Mutating a minibinder against L-2-amino-thiazoline-4-carboxylic acid hydrolase

The target was L-2-amino-thiazoline-4-carboxylic acid hydrolase from Eubacteriales.

Target sequence: MSEKKYTEEELTTAIRGAIGDRATWFYLLLKAVKEEGIDPDKIAKKAITAYGKIKSKNFKDVNGANDFATQLVGGVTKCAFGAEIAAVGDKKSELKFSHCALVEAWKQLGCSKDEIVELCRMANYGDFGIASSFDGIELDFPKMLSKGDECCHVIITKK

Starting binder: MTLLELYNTEFGKQIIYPSGKLGLLGSFSGNYNPEEGVKDFFKVVRKIVKEYGLSKEEAVDLVFKFLIIIDIAKDEPLEEAVKKYDQ

Here is the predicted structure of the unmutated complex.
Amino acid sequence: MSEKKYTEEELTTAIRGAIGDRATWFYLLLKAVKEEGIDPDKIAKKAITAYGKIKSKNFKDVNGANDFATQLVGGVTKCAFGAEIAAVGDKKSELKFSHCALVEAWKQLGCSKDEIVELCRMANYGDFGIASSFDGIELDFPKMLSKGDECCHVIITKK
Amino acid sequence: MTLLELYNTEFGKQIIYPSGKLGLLGSFSGNYNPEEGVKDFFKVVRKIVKEYGLSKEEAVDLVFKFLIIIDIAKDEPLEEAVKKYDQ
Repeated sequence: MSEKKYTEEELTTAIRGAIGDRATWFYLLLKAVKEEGIDPDKIAKKAITAYGKIKSKNFKDVNGANDFATQLVGGVTKCAFGAEIAAVGDKKSELKFSHCALVEAWKQLGCSKDEIVELCRMANYGDFGIASSFDGIELDFPKMLSKGDECCHVIITKK
Repeated sequence: MTLLELYNTEFGKQIIYPSGKLGLLGSFSGNYNPEEGVKDFFKVVRKIVKEYGLSKEEAVDLVFKFLIIIDIAKDEPLEEAVKKYDQ
């Protein structure tokens, strides 16, 4: 405890930087894939859905929407995305993210609004991949920072 | 060709460690140029097409999956991560 200490702000900045570097790779690789005549959505869907399914193995005892919601925003995700649990319930829960380091990186790269919307849609295969690992969990995104909304709003339901 | 099959070739291991575990994904420390990473990606794709007879799309799919595995496995044995992803 007398060693190096980092503030939450310092950790948030570092984590957002790492996410931004990943976002830069994502854009540049998929753009180059498209230039090679290969459908970038097909490539991203397979790989990022699988990534989500792998990440789902860190979730424990998901019985309701609340269990999914609290674990989706756990750990560093909360500070990195400015995550808030807006509503909690076993059949329905809601999250709001005030920041997306992916979107910010794509803006800094000079991507168009349409490019950012499409990149975010493909990156979102990860969250759907996580959800697909749990029976009855469904996700809906009525608001997206990529589309210019004030937050990413996630609605999680459990049938 | 599966991801585990590629991992177990001399070529697959060189893809992962040309200069370290994060060679294709680059370093989050800012020392890795993403544009160079794209060039390295397609260099690997072309070698896989030539040496293993995969289509370009199959090779892109495989190498892109390797990038995902490297990102997952930053602090764990890469072979174990590859096994998880191959399922």

Every structure and outcome here came from a prediction model, so effects on binding are plausible estimates that were never measured.

S19A ranked higher than the starting binder and became the template. Neither serine nor alanine at this site in the binder's second helix kept a steady target contact. Elsewhere, binder L22, L24 and F64 settled against target W25, while binder F28 left it. Alanine favors helices, so it may have helped indirectly by steadying this segment.

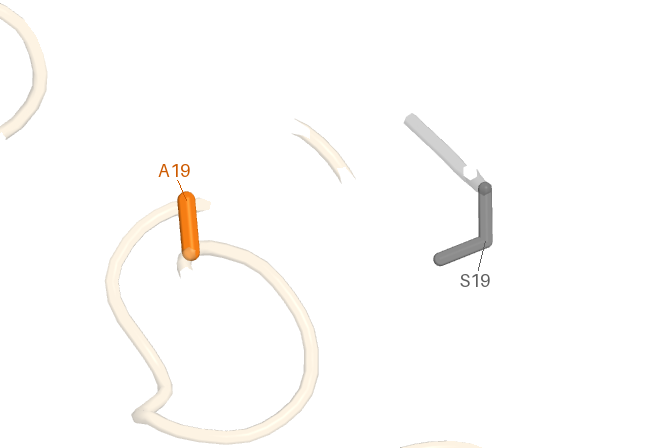
S19A, with the old binder overlaid on the new pose and no target residue near enough to draw (close-ups show old side chains in gray, new ones in orange and target residues in blue). Only one of the repeated predictions is pictured each time, with dashes for its possible hydrogen bonds; the text goes by what most predictions agree on, which may be fewer bonds.

K65N, in the binder's fourth helix, ranked about level with the template and was not kept. Lysine had lain against target K46 and A47, whereas asparagine reached only A47. Removing a positive charge beside a target lysine might be expected to help, but the lost packing may have offset any benefit.

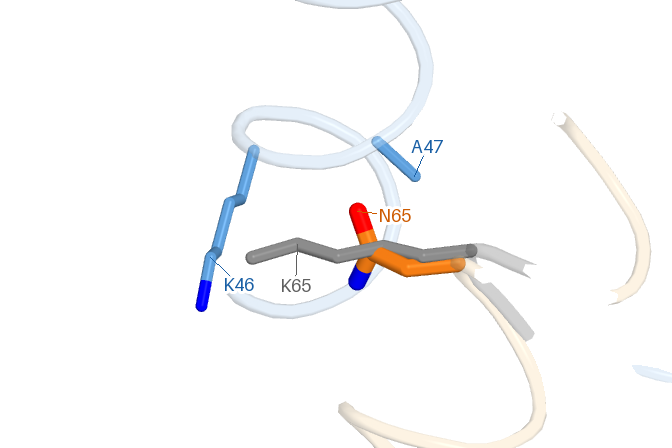
K65N beside target K46 and A47.

I68V/I72A was superior by the score and became the template. Both sites lie in the fourth helix. Valine kept the isoleucine's contacts with target W25 and Y51 and added A47 and I48. Alanine still touched target Y51 and I54, and a backbone hydrogen bond to target K55 appeared. Smaller side chains probably let the helix sit closer, though neither mutation was tested alone.

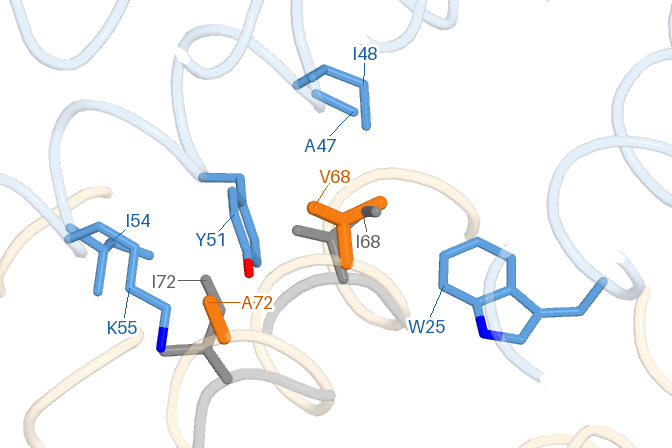
I68V/I72A with target W25, A47, I48, Y51, I54 and K55.

L24W/E57W ranked far lower. In a binder loop, L24 had rested on target W25, but tryptophan found no steady partner. In the fourth helix, W57 added contacts with target I43 and K46 while giving up the glutamate's salt bridge to target K42. The extra bulk apparently did not make up for these losses.

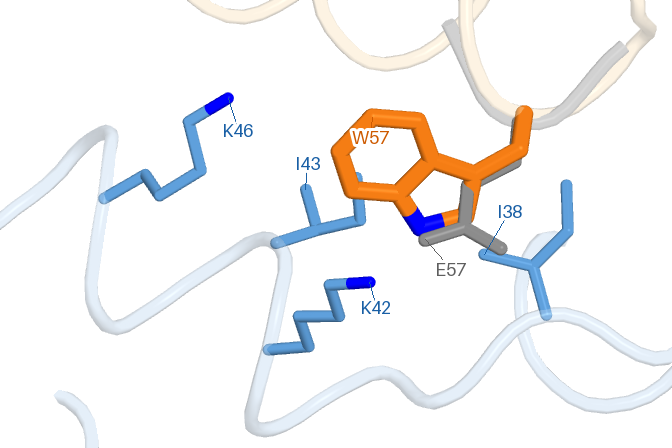
E57W among target I38, K42, I43 and K46.

K56A/Y85F was inferior to the template. Binder K56, in the fourth helix, had made a salt bridge to target E36 and a hydrogen bond to its backbone, while alanine merely grazed target I38. In the fifth helix, F85 still covered target A50 and I54 but lacked the hydroxyl that had bonded to the backbone of target K46. Either polar loss could have mattered.

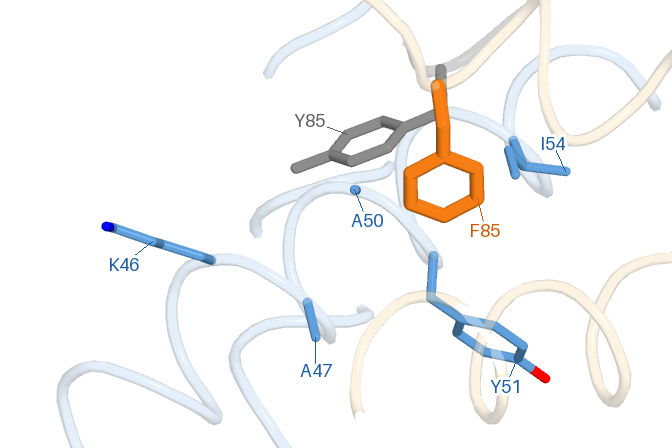
Y85F near target K46, A47, A50, Y51 and I54.

V68Q/A72I/P77G fell far lower in the ranking. Polar glutamine only brushed target W25, A47, I48 and Y51, the largely hydrophobic patch that valine had occupied. Isoleucine at 72 kept target Y51 and I54, but the backbone bond to target K55 disappeared. Loop position 77 had no steady contact either way, although glycine may have loosened the binder.

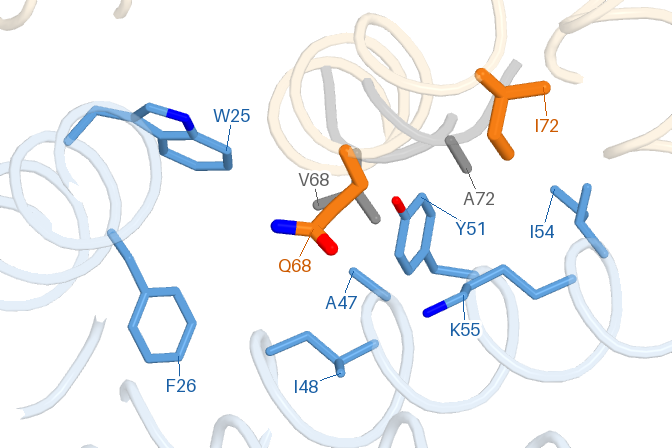
V68Q/A72I facing target W25, A47, I48, Y51, I54 and K55.

P34V/V38A/E57G was far inferior by the score, and the model could not place it reliably. In the third helix, binder P34 had covered target T24 and L28, and binder V38 had covered target L28 and L29. Glycine at 57 removed the side chain that paired with target K42 and may have weakened its helix. The damage could not be assigned to one mutation.

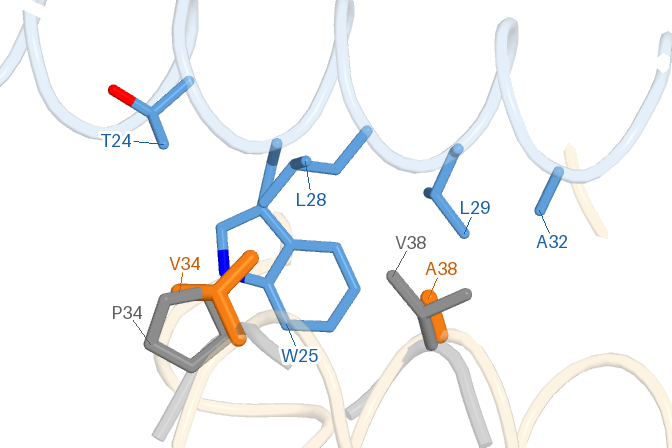
P34V/V38A with target T24, W25, L28, L29 and A32.

L24F/D61Q/L67I ranked lower. Binder position 24 moved from target W25 to R22, and binder L22 lost target W25 and L29. In the fourth helix, Q61 gained a hydrogen bond to the backbone of target I43 and contact with target K46, while position 67 stayed marginal. Disturbed packing around the target tryptophan may have outweighed the new bond.

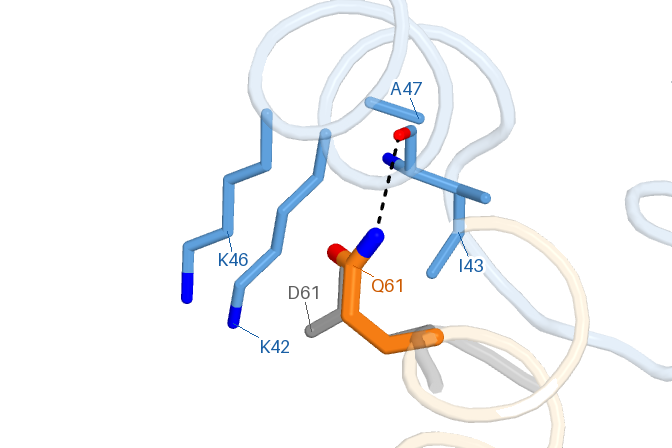
D61Q beside target K42, I43, K46 and A47.

L24Y/D61V/D71E ranked far below the template. Tyrosine became the third aromatic at binder position 24 to lose target W25, while V61 lay against target I43 and K46. In the fourth helix, D71 had paired with target R22 and touched target W25, but glutamate held neither. With the charge unchanged, this suggested that side-chain length mattered for the salt bridge.

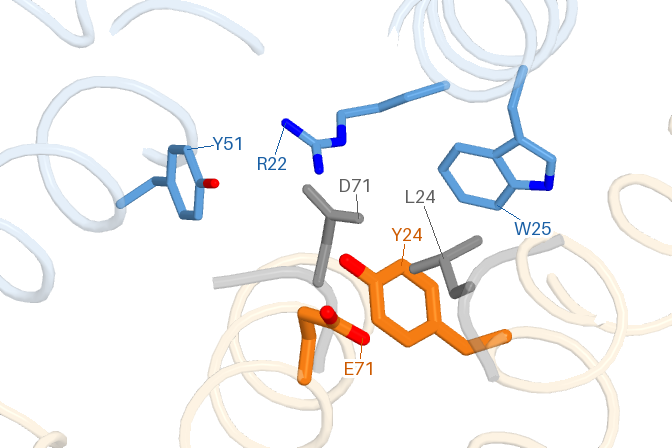
D71E and L24Y with target R22, W25 and Y51.

P18V/L22F/K65N ranked higher and became the template. In the second helix, F22 covered target W25 and L29 as leucine had, and position 18 remained without a steady contact. N65 again touched only target A47, while binder E35 picked up target L28. Since K65N alone had been neutral, a broader ring or the removal of a helix proline may have helped, but the contacts did not settle the question.

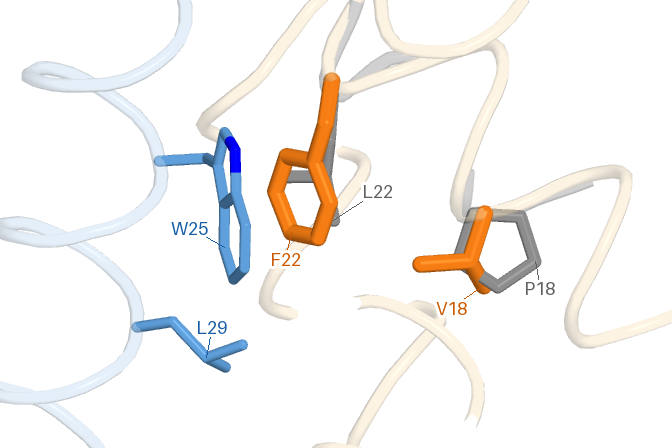
L22F and P18V with target W25 and L29.

V68L alone was inferior by the score. Valine in this template touched target A47 and Y51, and leucine added target W25 and I48, while binder D61 lost target I43. More contact therefore did not mean a better predicted fit. The longer side chain may have nudged the fourth helix out of its preferred seat.

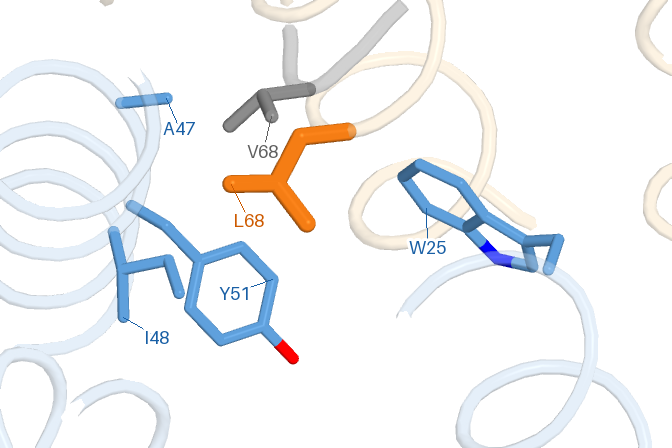
V68L against target W25, A47, I48 and Y51.

F41W left the ranking essentially unchanged, so the template stayed. Both rings packed from the third helix onto target L29. Nearby, binder F42 gained that leucine and binder F22 lost it. The site seemed to have room for a larger aromatic without rewarding it.

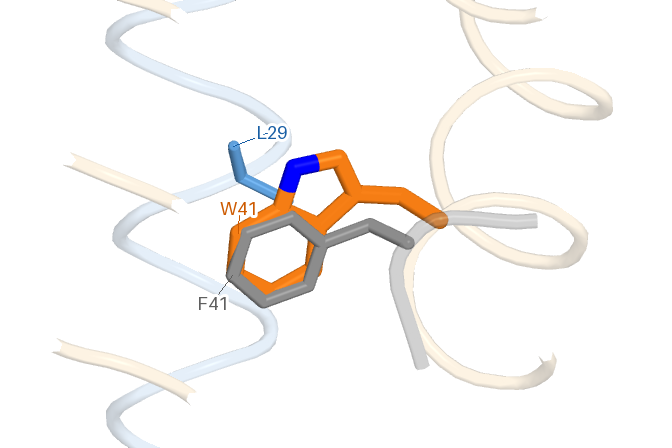
F41W next to target L29.

F42V/E57D/F64R ranked far lower and yielded no trustworthy binding pose. Binder F42, in the third helix, had spanned target A32, V33 and E36. Binder F64 had nestled among target W25, L29, L30, I43 and A47, a hydrophobic pocket poorly suited to a charged arginine. Aspartate also shortened the reach toward target K42, so all three mutations were plausible liabilities.

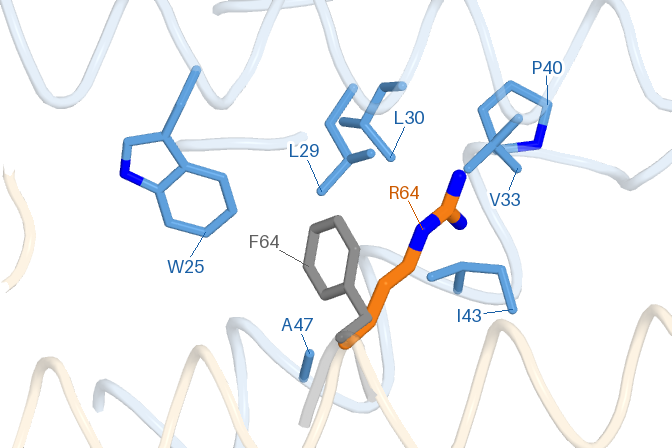
F64R, with the variant overlaid on the earlier design's pose, among target W25, L29, L30, V33, I43 and A47.

L4E/F22L/I48V was comparable by the score and was not adopted. Binder positions 4 and 48, in the first and third helices, had no steady target contacts before or after. Leucine at 22 kept target W25 but lost target L29. That this reversal was tolerated argued against crediting phenylalanine alone for the earlier gain.

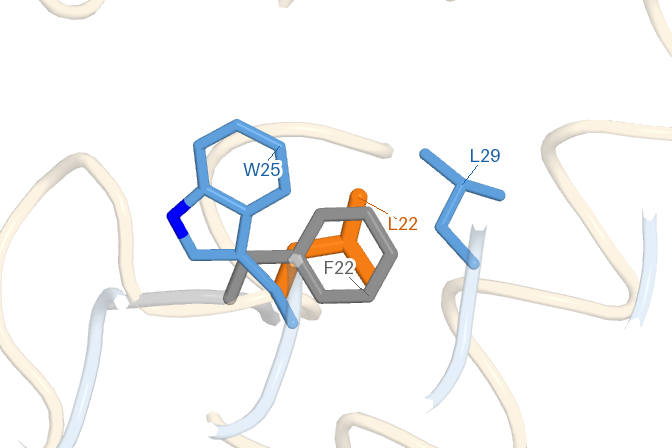
F22L beside target W25 and L29.

K56L/V68L/I69E ranked below the template. L56 still lay on target I38 but lost both polar links to target E36. L68 again spread onto target W25 and I48, and its neighbor at 69 only skimmed target I54 as either residue. V68L had already ranked lower alone, so the cost of replacing the lysine remained uncertain.

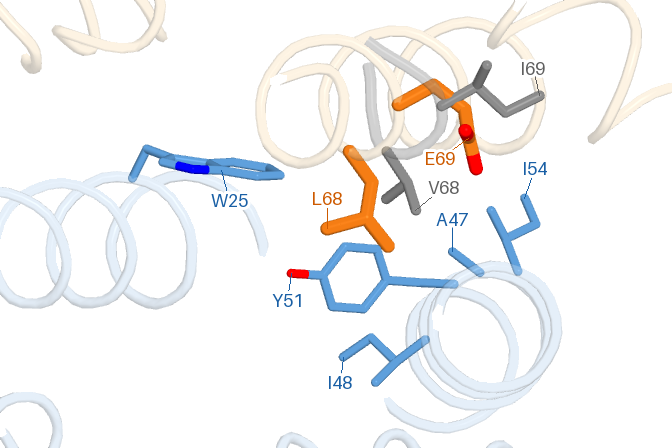
V68L/I69E with target W25, A47, I48, Y51 and I54.

F64R/D71M was far inferior. Arginine retained target L29, I43 and A47 but lost target W25 and L30, and burying its charge was probably costly. Methionine touched target R22, W25 and Y51 but could not form the aspartate's salt bridge. The backbone bond from binder A72 to target K55 also vanished.

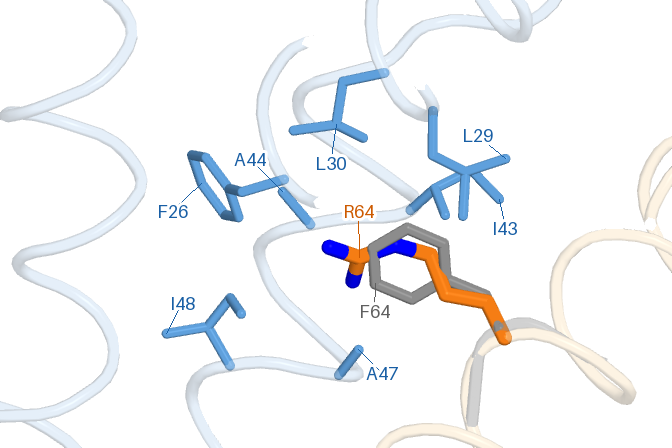
F64R among target F26, L29, L30, I43, A47 and I48.

Y85L ranked lower. Both residues reached from the fifth helix to target I54, and the tyrosine had no steady hydrogen bond to lose in this template. Binder E35 did leave target L28, but the contacts offered no clear explanation. The broad ring may simply have suited this edge better.

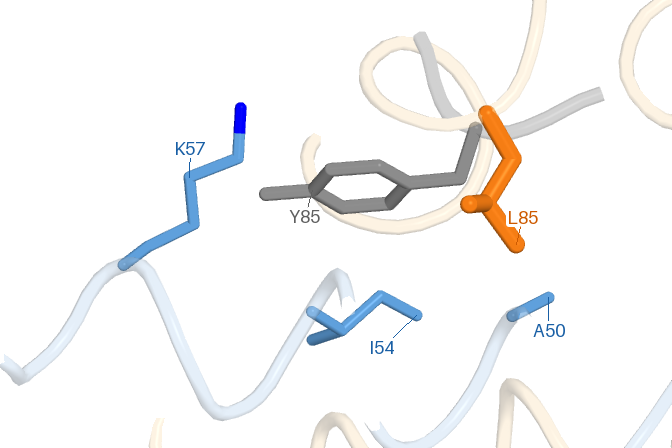
Y85L near target A50, I54 and K57.

The best design overall carried P18V/S19A/L22F/K65N/I68V/I72A. It ranked far higher than the starting binder, and its interface was predicted with confidence.

Final binder: MTLLELYNTEFGKQIIYVAGKFGLLGSFSGNYNPEEGVKDFFKVVRKIVKEYGLSKEEAVDLVFNFLVIIDAAKDEPLEEAVKKYDQ

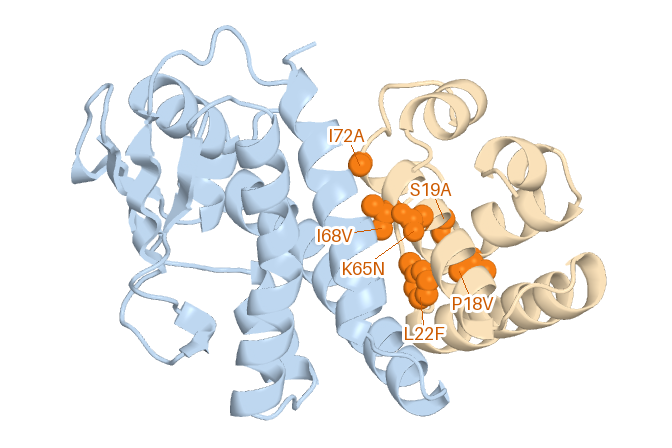
The final complex, with the target in pale blue, the binder in pale orange and side chains that differ from the start as orange spheres.

The predictions favor a binder that covers the hydrophobic face of two target helices, from W25 to V33 and from I43 to I54. Binder F64 sits at the center, with P34, V38, F42 and V60 supplying further nonpolar packing. Position 41 accepts phenylalanine or tryptophan, and position 22 appears to accept phenylalanine or leucine. Near target W25, leucine looks best at binder position 24. Facing target Y51, the favored pair is a compact V68 and A72, with tyrosine at 85 and alanine at 19 away from the interface.

Around that core, the predictions favor keeping binder K56, E57, D61 and D71 opposite target E36, K42, K46 and R22, respectively, although none of these pairs was tested in isolation. They disfavor leucine at 68 and 85 and, on evidence from combined mutations, aromatics at 24, arginine at 64 and glutamine at 68. Adding bulk just to gain contacts is not expected to improve binding.